A nanobody against the bacterial ribonuclease VapC

The surface we are looking at belongs to VapC, a bacterial ribonuclease. The nanobody covers a patch of largely hydrophobic strand residues, together with neighboring helices and loops that carry charges of both signs.

Here is the target: MIYLESSALVKLVVAEPESSALRAYLAGQTGRVSSQLTRVEVLRAVRRANRPETTLRRAERTLERIALIPLDEPTLARAAALDPPALRSLDAIHLATALSIDRLHAVVTYDRRLADAAADAGLTVASPA

And here is the starting nanobody: EVQVVESGGGLVQPGGSLRLSCAASGFDFDEEFQYVGWYRQAPGNQHERVAIIFSGGATIYPDSVKGRFTISRDNAKNTGYLQMNSLKSEDTAVYYCATVRSISYSSTSLYWGQGTQVTVSS

Here is the predicted structure of the unmutated complex.
């Protein structure tokens, strides 16, 4: 079970230097999970990059293949309390969601602040490149 | 037609145990679902998520039930289970099983049953 944070999901939708390594890493893994936040974050990132409508449809199809965990009050409460206090709100929600998963193999992210916080919380972090 | 039916609820004393079942039909757990979840709703409250199990066996529990509740699944029988031990009065609620189809995320992502009542009272 791999938790794919939004920076990783964008690389599955938009070709970037890390995209091939990421796909190779995921090919060796079973089960893909993330937060329902990624429906907002990924589609907005594609729009900010001024990509064609076909890219937005590809983003939607990519997200349909991932188990997106709905937000709930316990996850939000945990996210609000996570260290360090400087961790941004959306990163804290991703971390709280990942921490709720028993036997998670790894968190895949390219956001350095989230990667550091996840590692400090005892999660395995990968940033295939 | 996709159907989800919960069973196994009842009246139990504090400290007791119950095992809930979630029977699914109209699709195959093994082929179409990312996870099976148990939710509960007490009067006047919103639904609270109390357990998720993914197809690979990974689980999620909130702190309120961790160590007391155990979710499992039997893919051959299209059935999920919730073993509830050390029950407290705060666990009194209607319990719903929910399933999510990965290919139906953009349409209807959750399938709910009618629920099964759990009452913890001395």
């Amino acid at each position: 079970m791999i938790y794919l944070e939004s920076s990783a999901l964008v690389k599955l939708v938009v070709a970037e230097p890390e995209s091939s390594a990421l796909r190779a890493y995921l090919a060796g893994q079973t089960g893909r999970v993330s937060s329902q936040l990624t429906r907002v974050e990924v589609l907005r990132a594609v729009r900010r990059a001024n990509r064609p409508e076909t890219t937005l449809r590809r983003a939607e199809r990519t997200l349909e293949r991932i188990a997106l965990i709905p937000l709930d009050e316990p996850t939000l409460a945990r996210a609000a309390a996570l260290d360090p206090p400087a961790l941004r709100s959306l990163d804290a929600i991703h971390l709280a969601t990942a921490l709720s998963i028993d036997r998670l193999h790894a968190v895949v992210t390219y956001d350095r602040r989230l990667a550091d916080a996840a590692a400090d919380a005892g999660l395995t972090v990968a940033s295939p490149a | 037609e996709v159907q989800v039916v919960e069973s196994g609820g009842g009246l139990v004393q504090p400290g007791g145990s119950l095992r809930l079942s979630c029977a699914a039909s109209g699709f195959d757990f093994d082929e179409e679902f990312q996870y099976v979840g148990w939710y509960r709703q007490a009067p006047g409250n919103q639904h609270e998520r109390v357990a998720i199990i993914f197809s690979g066996g990974a689980t999620i529990y909130p702190d309120s039930v961790k160590g007391r509740f155990t979710i499992s699944r039997d893919n051959a029988k299209n059935t999920g289970y919730l073993q509830m031990n050390s029950l407290k009065s705060e666990d009194t609620a209607v319990y719903y099983c929910a399933t999510v189809r990965s290919i139906s995320y953009s349409s209807t992502s959750l399938y709910w049953g009618q629920g099964t009542q759990v009452t913890v009272s001395s």

We number residues sequentially along each chain, without an antibody numbering scheme. Every structure and outcome here comes from computation, and none has been measured in an experiment.

At the start, the binder's CDR2 loop supplies most of the contacts. Its Phe54, Ala58 and Ile60 cover the patch around target Met1 and Ile69, while the backbones of its Gly57 and Thr59 hydrogen-bond to target Arg103 and Asp102. Framework Arg49 forms a salt bridge with target Asp72, and CDR3 Tyr105 rests against target Arg39. Each trial makes substitutions in the best binder so far, which we call the template, and is judged against it.

Trial 1 is p.Gln34Val + p.Thr59Glu + p.Tyr105Trp. In the binder, Gln34 has no lasting contact, Thr59 pairs backbones with target Asp102, and Tyr105 lies on target Arg39. The variant is a poorer predicted binder. It cannot be placed reliably on the target, so its contacts are unknown. A glutamate near target Asp102 might be repelled, but we cannot separate the three substitutions.

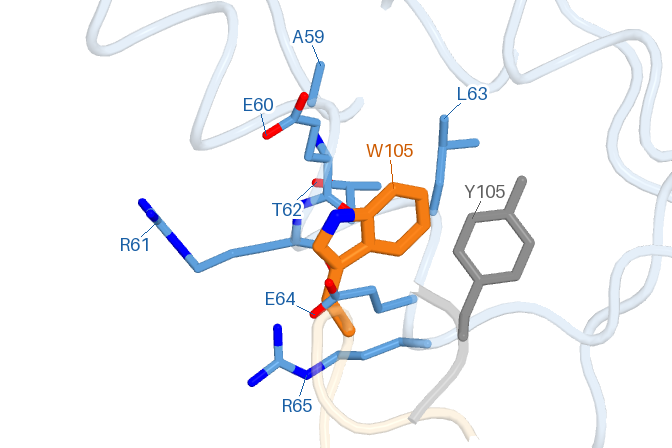
Here p.Tyr105Trp is overlaid on the template's pose near target Glu60, Leu63 and Glu64, with the old side chain gray, the new one orange and target residues blue. These views use one predicted model apiece and draw its polar contacts as dashes; the text follows the consensus of the predictions, so the two can differ.

Trial 2 makes p.Tyr105Glu alone, replacing the ring that meets target Arg39. This gives a far poorer predicted binder, with no dependable binding geometry. We might expect a glutamate to pair with that arginine, but the site apparently values the ring more than a complementary charge.

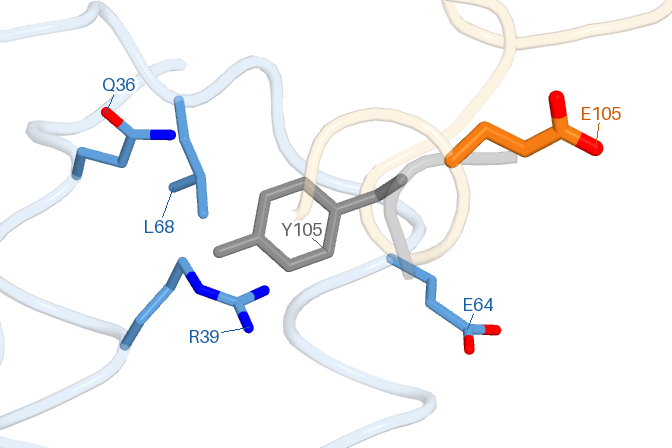
We see p.Tyr105Glu with target Gln36, Arg39, Glu64 and Leu68.

In trial 3, p.Asp28Thr + p.Tyr105Phe changes an aspartate with no regular partner and that same tyrosine on target Arg39. The result is a better predicted binder, and it becomes the template. Binder Thr28 stays unengaged, while Phe105 nestles against target Arg39, Leu43, Glu60 and Leu63, its backbone hydrogen-bonding to Arg39 and Glu64. Losing the hydroxyl plausibly lets the ring settle beside the leucines, although the threonine may contribute too.

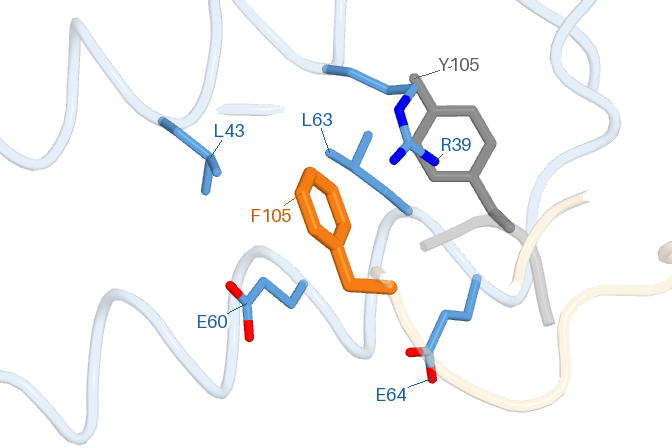
For p.Tyr105Phe, the old binder is overlaid on the new pose beside target Arg39, Leu43, Glu60 and Leu63.

Trial 4 brings p.Phe33Ile + p.Tyr35Leu + p.Ser104Gly. Binder Phe33 leans on target Arg65, Tyr35 hydrogen-bonds to the backbone of target Leu68, and Ser104 grazes target Glu64. We get a much poorer predicted binder whose placement is uncertain. Two aromatic rings are gone, and leucine has no hydroxyl to offer, which could explain the loss without identifying a single cause.

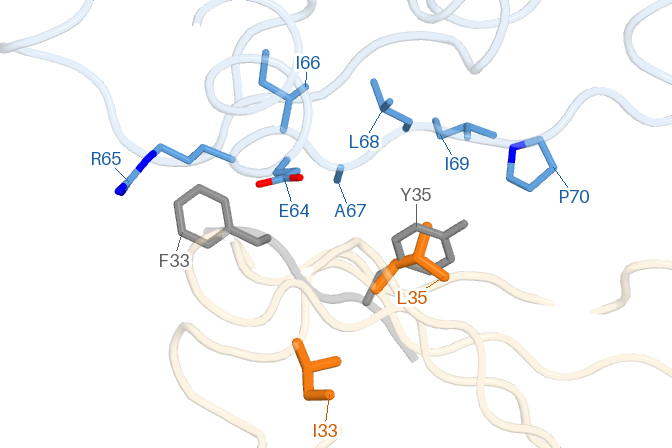
The pair p.Phe33Ile + p.Tyr35Leu is overlaid on the template's pose along target Glu64 to Pro70.

Trial 5, p.Phe33Trp, enlarges the CDR1 ring that leans on target Arg65. This is a better predicted binder, and we carry it forward. Binder Trp33 keeps that contact and also reaches target Ile66. The broader indole probably covers more of the surface where the target's helix gives way to a loop.

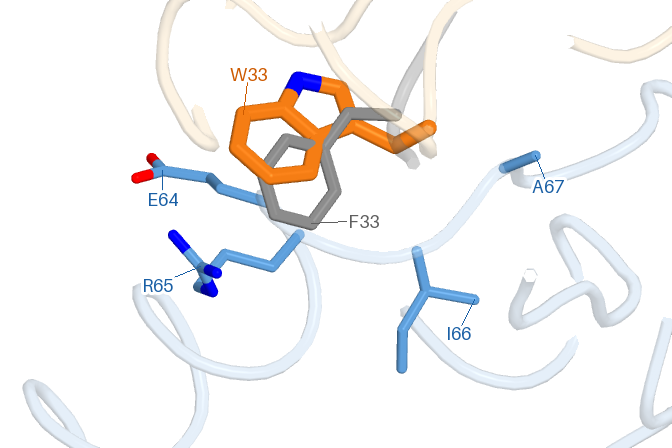
Here is p.Phe33Trp beside target Arg65 and Ile66.

Trial 6 pairs p.Phe54Leu + p.Ser107Ala. Binder Phe54 covers target Met1, Val33, Ala67 and Ile69, whereas binder Ser107 has no consistent contact. Together they yield a far poorer predicted binder, with no trustworthy pose to inspect. Reduced hydrophobic coverage, an altered CDR3 shape or the combination could be responsible, so we cannot conclude that leucine itself is unsuitable.

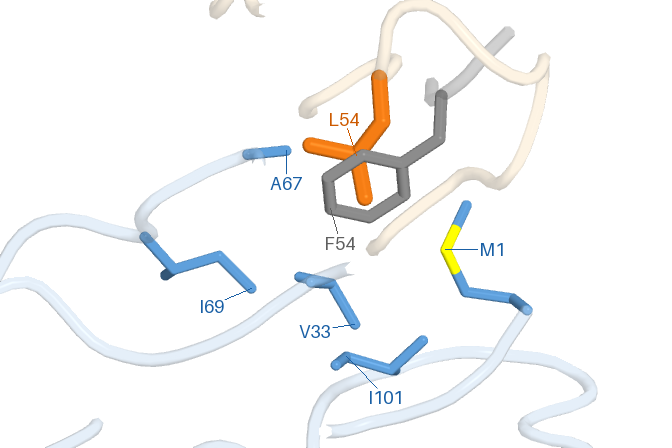
We see p.Phe54Leu among target Met1, Val33, Ala67 and Ile69.

In trial 7 we have p.Ile60Ala + p.Ser104Gly. The isoleucine sits against target Ile69, Ser100 and Ile101, and the serine just brushes target Glu64. The variant is a much poorer predicted binder, and its position is unresolved. Alanine may be too short to reach the two target isoleucines, though it is not tested alone.

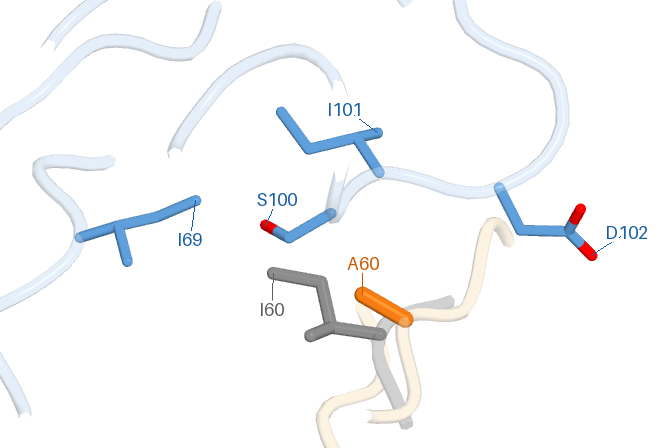
This is p.Ile60Ala facing target Ile69, Ser100 and Ile101.

Trial 8 is p.Ala58Tyr, at a CDR2 alanine that touches target Met1. A far poorer predicted binder results. Binder Tyr58 contacts target Met1 and Gly31 and hydrogen-bonds to the glycine's backbone, but the whole nanobody shifts. Contacts appear at target Pro70 and Asp72, while binder Trp33 leaves target Arg65 and Ile66, and binder Tyr35 loses its bond to target Leu68. The large ring seems to fit only at the expense of CDR1.

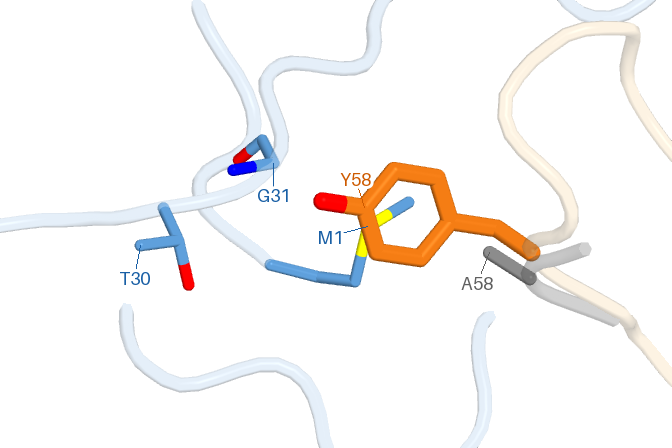
For p.Ala58Tyr, the old binder is overlaid on the new pose near target Met1, Thr30 and Gly31.

Trial 9, p.Ala58Val + p.Thr59Arg, changes the alanine on target Met1 and the threonine that hydrogen-bonds to target Asp102 through both backbone and side chain. It is a much poorer predicted binder. Binder Val58 now meets target Ala67, and binder Arg59 only skims target Met1, leaving the aspartate behind. The nanobody moves and loses the same CDR1 contacts, suggesting that this stretch of CDR2 helps seat the entire binder.

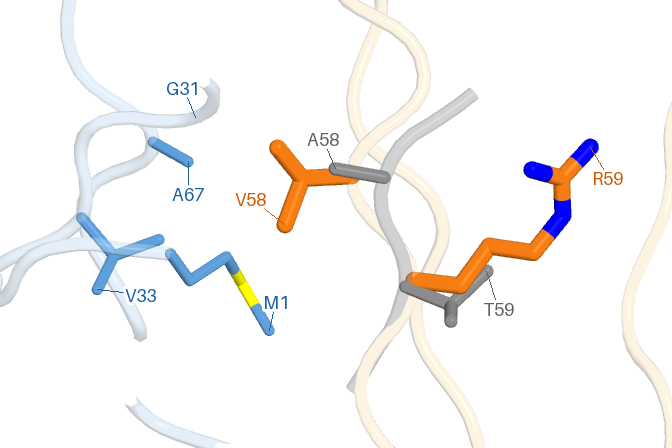
For p.Ala58Val + p.Thr59Arg, the old binder is overlaid on the new pose near target Met1 and Ala67.

Trial 10 makes p.Val36Met, at a CDR1 position with no persistent target contact. The variant is about as good a predicted binder as the template, which we keep. The methionine finds no partner either. Elsewhere, binder Ile103 gains contact with target Arg39 and binder Phe105 loses its backbone hydrogen bonds, changes that may roughly cancel.

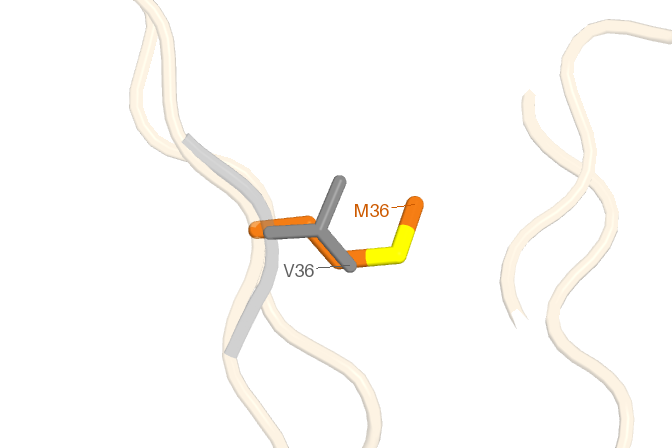
Here is p.Val36Met, with no target residue near enough to draw.

Trial 11 introduces two lysines, p.Ala58Lys + p.Phe105Lys. The alanine touches target Met1, and the phenylalanine lies among target Arg39, Leu43, Glu60 and Leu63. This makes a far poorer predicted binder, with no settled pose. A positive charge probably sits badly beside leucines and an arginine, and a long side chain at binder position 58 may add to the cost.

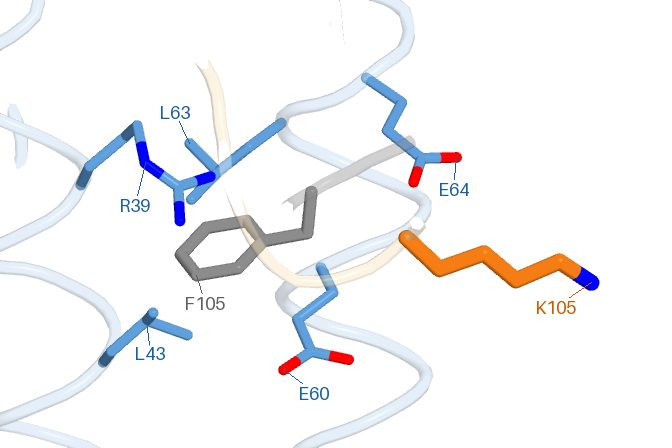
We see p.Phe105Lys among target Arg39, Leu43, Glu60, Leu63 and Glu64.

With trial 12 comes p.Ala58Val + p.Ile60His, altering the alanine on target Met1 and the isoleucine on target Ile69, Ser100 and Ile101. The outcome is a much poorer predicted binder, whose contacts cannot be assigned. Polar histidine may match the target isoleucines badly, but valine at binder position 58 also features in trial 9, so either could matter.

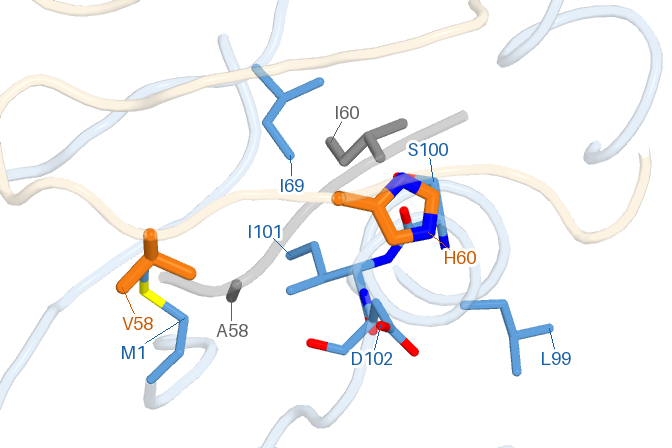
The pair p.Ala58Val + p.Ile60His appears with target Met1, Ile69, Ser100 and Ile101.

Trial 13 is p.Glu32His + p.Ile60Leu. Binder Glu32 hydrogen-bonds to the backbone of target Gly31, and binder Ile60 again starts against target Ile69, Ser100 and Ile101. We obtain a far poorer predicted binder with no reliable placement. Leucine preserves hydrophobicity, so its different branching might matter, or the damage might come from removing the glutamate's hydrogen bond.

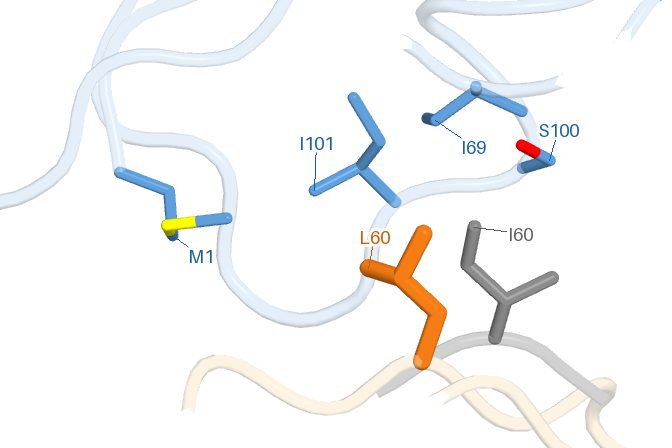
This is p.Ile60Leu near target Met1, Ile69, Ser100 and Ile101.

Trial 14 takes us to CDR3 with p.Ile103Gly + p.Ser104Gly. The isoleucine has no stable contact, and the serine lightly touches target Glu64. The variant is a better predicted binder and takes over as the template. Binder Gly103 makes a backbone-to-backbone hydrogen bond with target Glu64, while binder Gly104 still only grazes that residue and binder Phe105 gives up its bond to it. Glycine permits unusual backbone angles, so the pair may let the loop lie more comfortably against the helix.

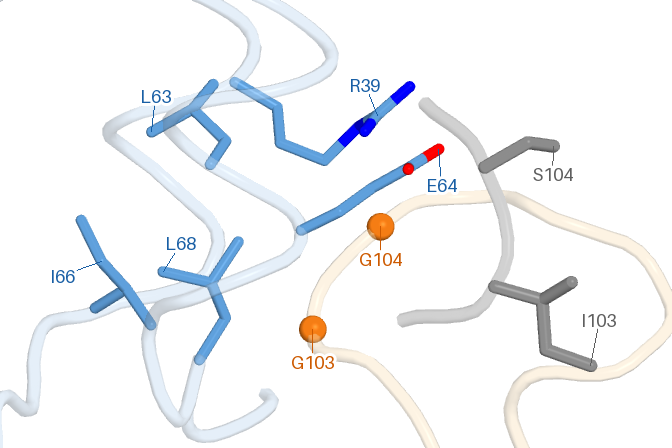
For p.Ile103Gly + p.Ser104Gly, the old binder is overlaid on the new pose near target Arg39, Leu63 and Glu64.

Trial 15 combines p.Asp30Ser + p.Phe54Leu + p.Ala58Ser. The aspartate has no regular partner, and the phenylalanine covers target Met1, Val33, Ala67, Ile69 and Ile101. In this template the alanine only brushes target Met1 and the loop from Ile101 to Arg103. The combination is a better predicted binder, so all three substitutions go forward.

Binder Ser30 remains unengaged, but Ser58 hydrogen-bonds to the backbone of target Asp102. Binder Leu54 keeps target Met1 and Val33, while binder Tyr35 and Ile52 take up contact with target Ile69. A small hydroxyl-bearing residue and redistributed packing may work together here. Notice that the same leucine appears in trial 6, so the accompanying substitutions and the template evidently matter.

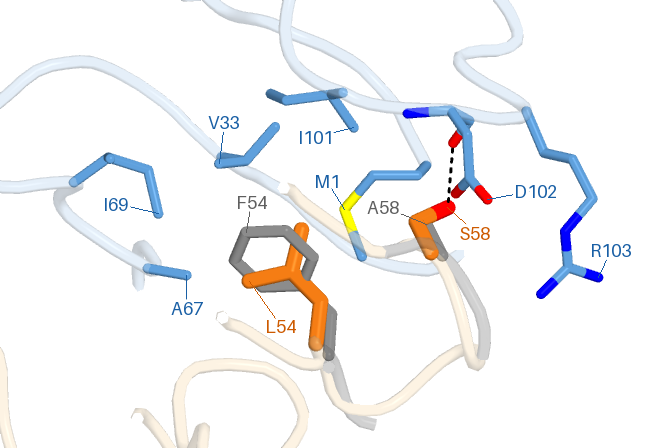
We see p.Phe54Leu + p.Ala58Ser with target Met1, Val33, Ile69 and Asp102.

In trial 16, p.Glu32Tyr + p.Phe105Lys replaces a glutamate that lies on target Thr30 and Gly31, bonding to the latter's backbone, and the ring among target Arg39, Leu43, Glu60 and Leu63. This is a much poorer predicted binder, and no clear pose emerges. Both variants with lysine at binder position 105 fare badly, consistent with a nonpolar preference, though neither isolates it.

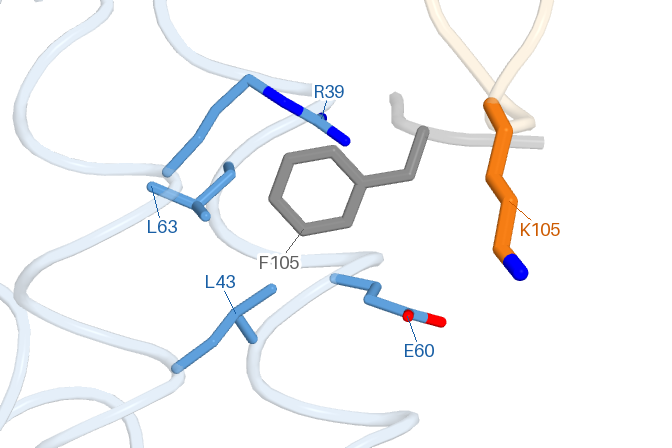
Here is p.Phe105Lys beside target Arg39, Leu43, Glu60 and Leu63.

Trial 17 is p.Thr59Ala + p.Gly104Glu + p.Phe105Ile. The threonine bonds to target Asp102, the glycine skims target Arg39 and Glu64, and the phenylalanine occupies its site by target Leu43 and Leu63. The result is a far poorer predicted binder of uncertain orientation. A missing hydroxyl, a new negative charge near target Glu64 and the loss of a flat ring are all plausible contributors.

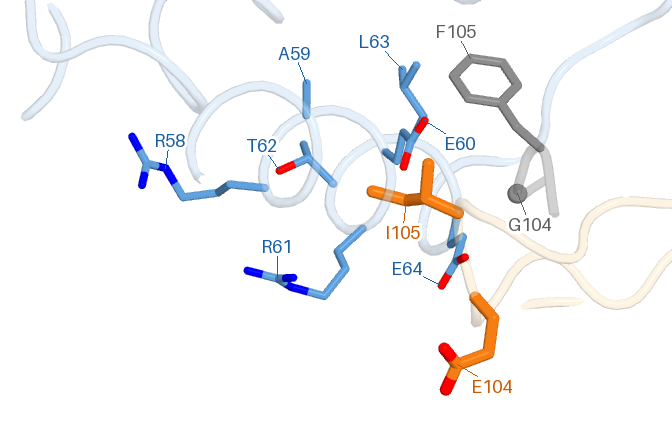
The pair p.Gly104Glu + p.Phe105Ile is overlaid on the template's pose along target Arg58 to Glu64.

Trial 18 makes p.Trp33Asn + p.Ser58Ala + p.Ile60Val. The tryptophan covers target Arg65 and Ile66, the serine bonds to target Asp102, and the isoleucine meets target Ile69, Ser100 and Ile101. We get a much poorer predicted binder. Binder Asn33 instead touches target Glu64 and bonds to its backbone, Ala58 returns to target Met1, and Val60 keeps target Ser100 and Ile101 but misses Ile69. CDR3 gains contacts, including a bond from binder Ser102 to target Leu68, while binder Glu32 loses target Gly31 and binder Tyr35 loses target Ala67. The new contacts apparently cannot repay what is lost.

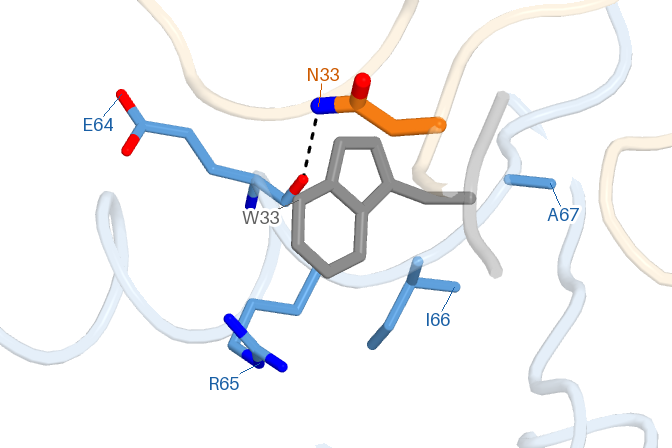
This is p.Trp33Asn beside target Glu64, Arg65 and Ile66.

The best design overall is therefore the template from trial 15, a far better predicted binder than the start, with a confidently modelled interface. It carries p.Asp28Thr + p.Asp30Ser + p.Phe33Trp + p.Phe54Leu + p.Ala58Ser + p.Ile103Gly + p.Ser104Gly + p.Tyr105Phe.

Its sequence is: EVQVVESGGGLVQPGGSLRLSCAASGFTFSEEWQYVGWYRQAPGNQHERVAIILSGGSTIYPDSVKGRFTISRDNAKNTGYLQMNSLKSEDTAVYYCATVRSGGFSSTSLYWGQGTQVTVSS

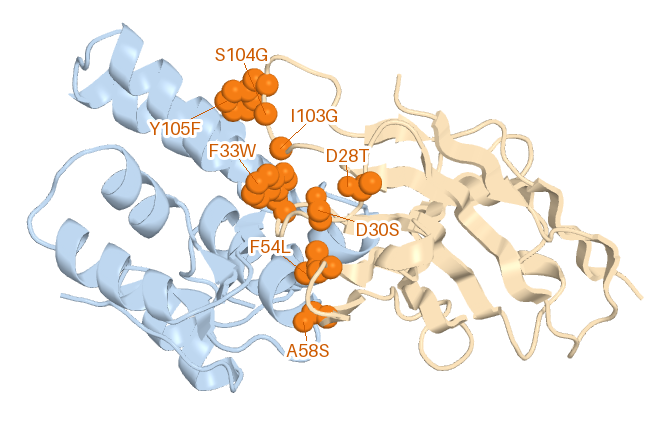
The whole final complex shows the target in pale blue and the binder in pale orange, with side chains that differ from the start as orange spheres.

So what does VapC want from a binder? On its helices, the predictions favor aromatic rings: phenylalanine at binder position 105 against target Leu43 and Leu63, and tryptophan at binder position 33 across target Arg65 and neighboring Ile66. Only the tryptophan's benefit is shown in isolation. Over the strands and adjoining loop, they favor hydrophobic cover from binder Tyr35, Ile52, Leu54 and Ile60. Beside target Asp102 they favor small hydrogen-bonding residues, binder Ser58 and Thr59, and near target Glu64 a flexible pair of glycines at binder positions 103 and 104. Binder Glu32 and Arg49 add polar contacts to target Gly31 and Asp72, although the arginine is never varied.

The predictions argue against charge at binder position 105 and bulk at 58. Every variant that replaces binder Glu32, Tyr35, Thr59 or Ile60, or removes the ring at 33, is also a poorer predicted binder, always with other substitutions present, so keeping these is the cautious choice. They also disfavor gaining a local contact when it pulls the rest of the nanobody out of place.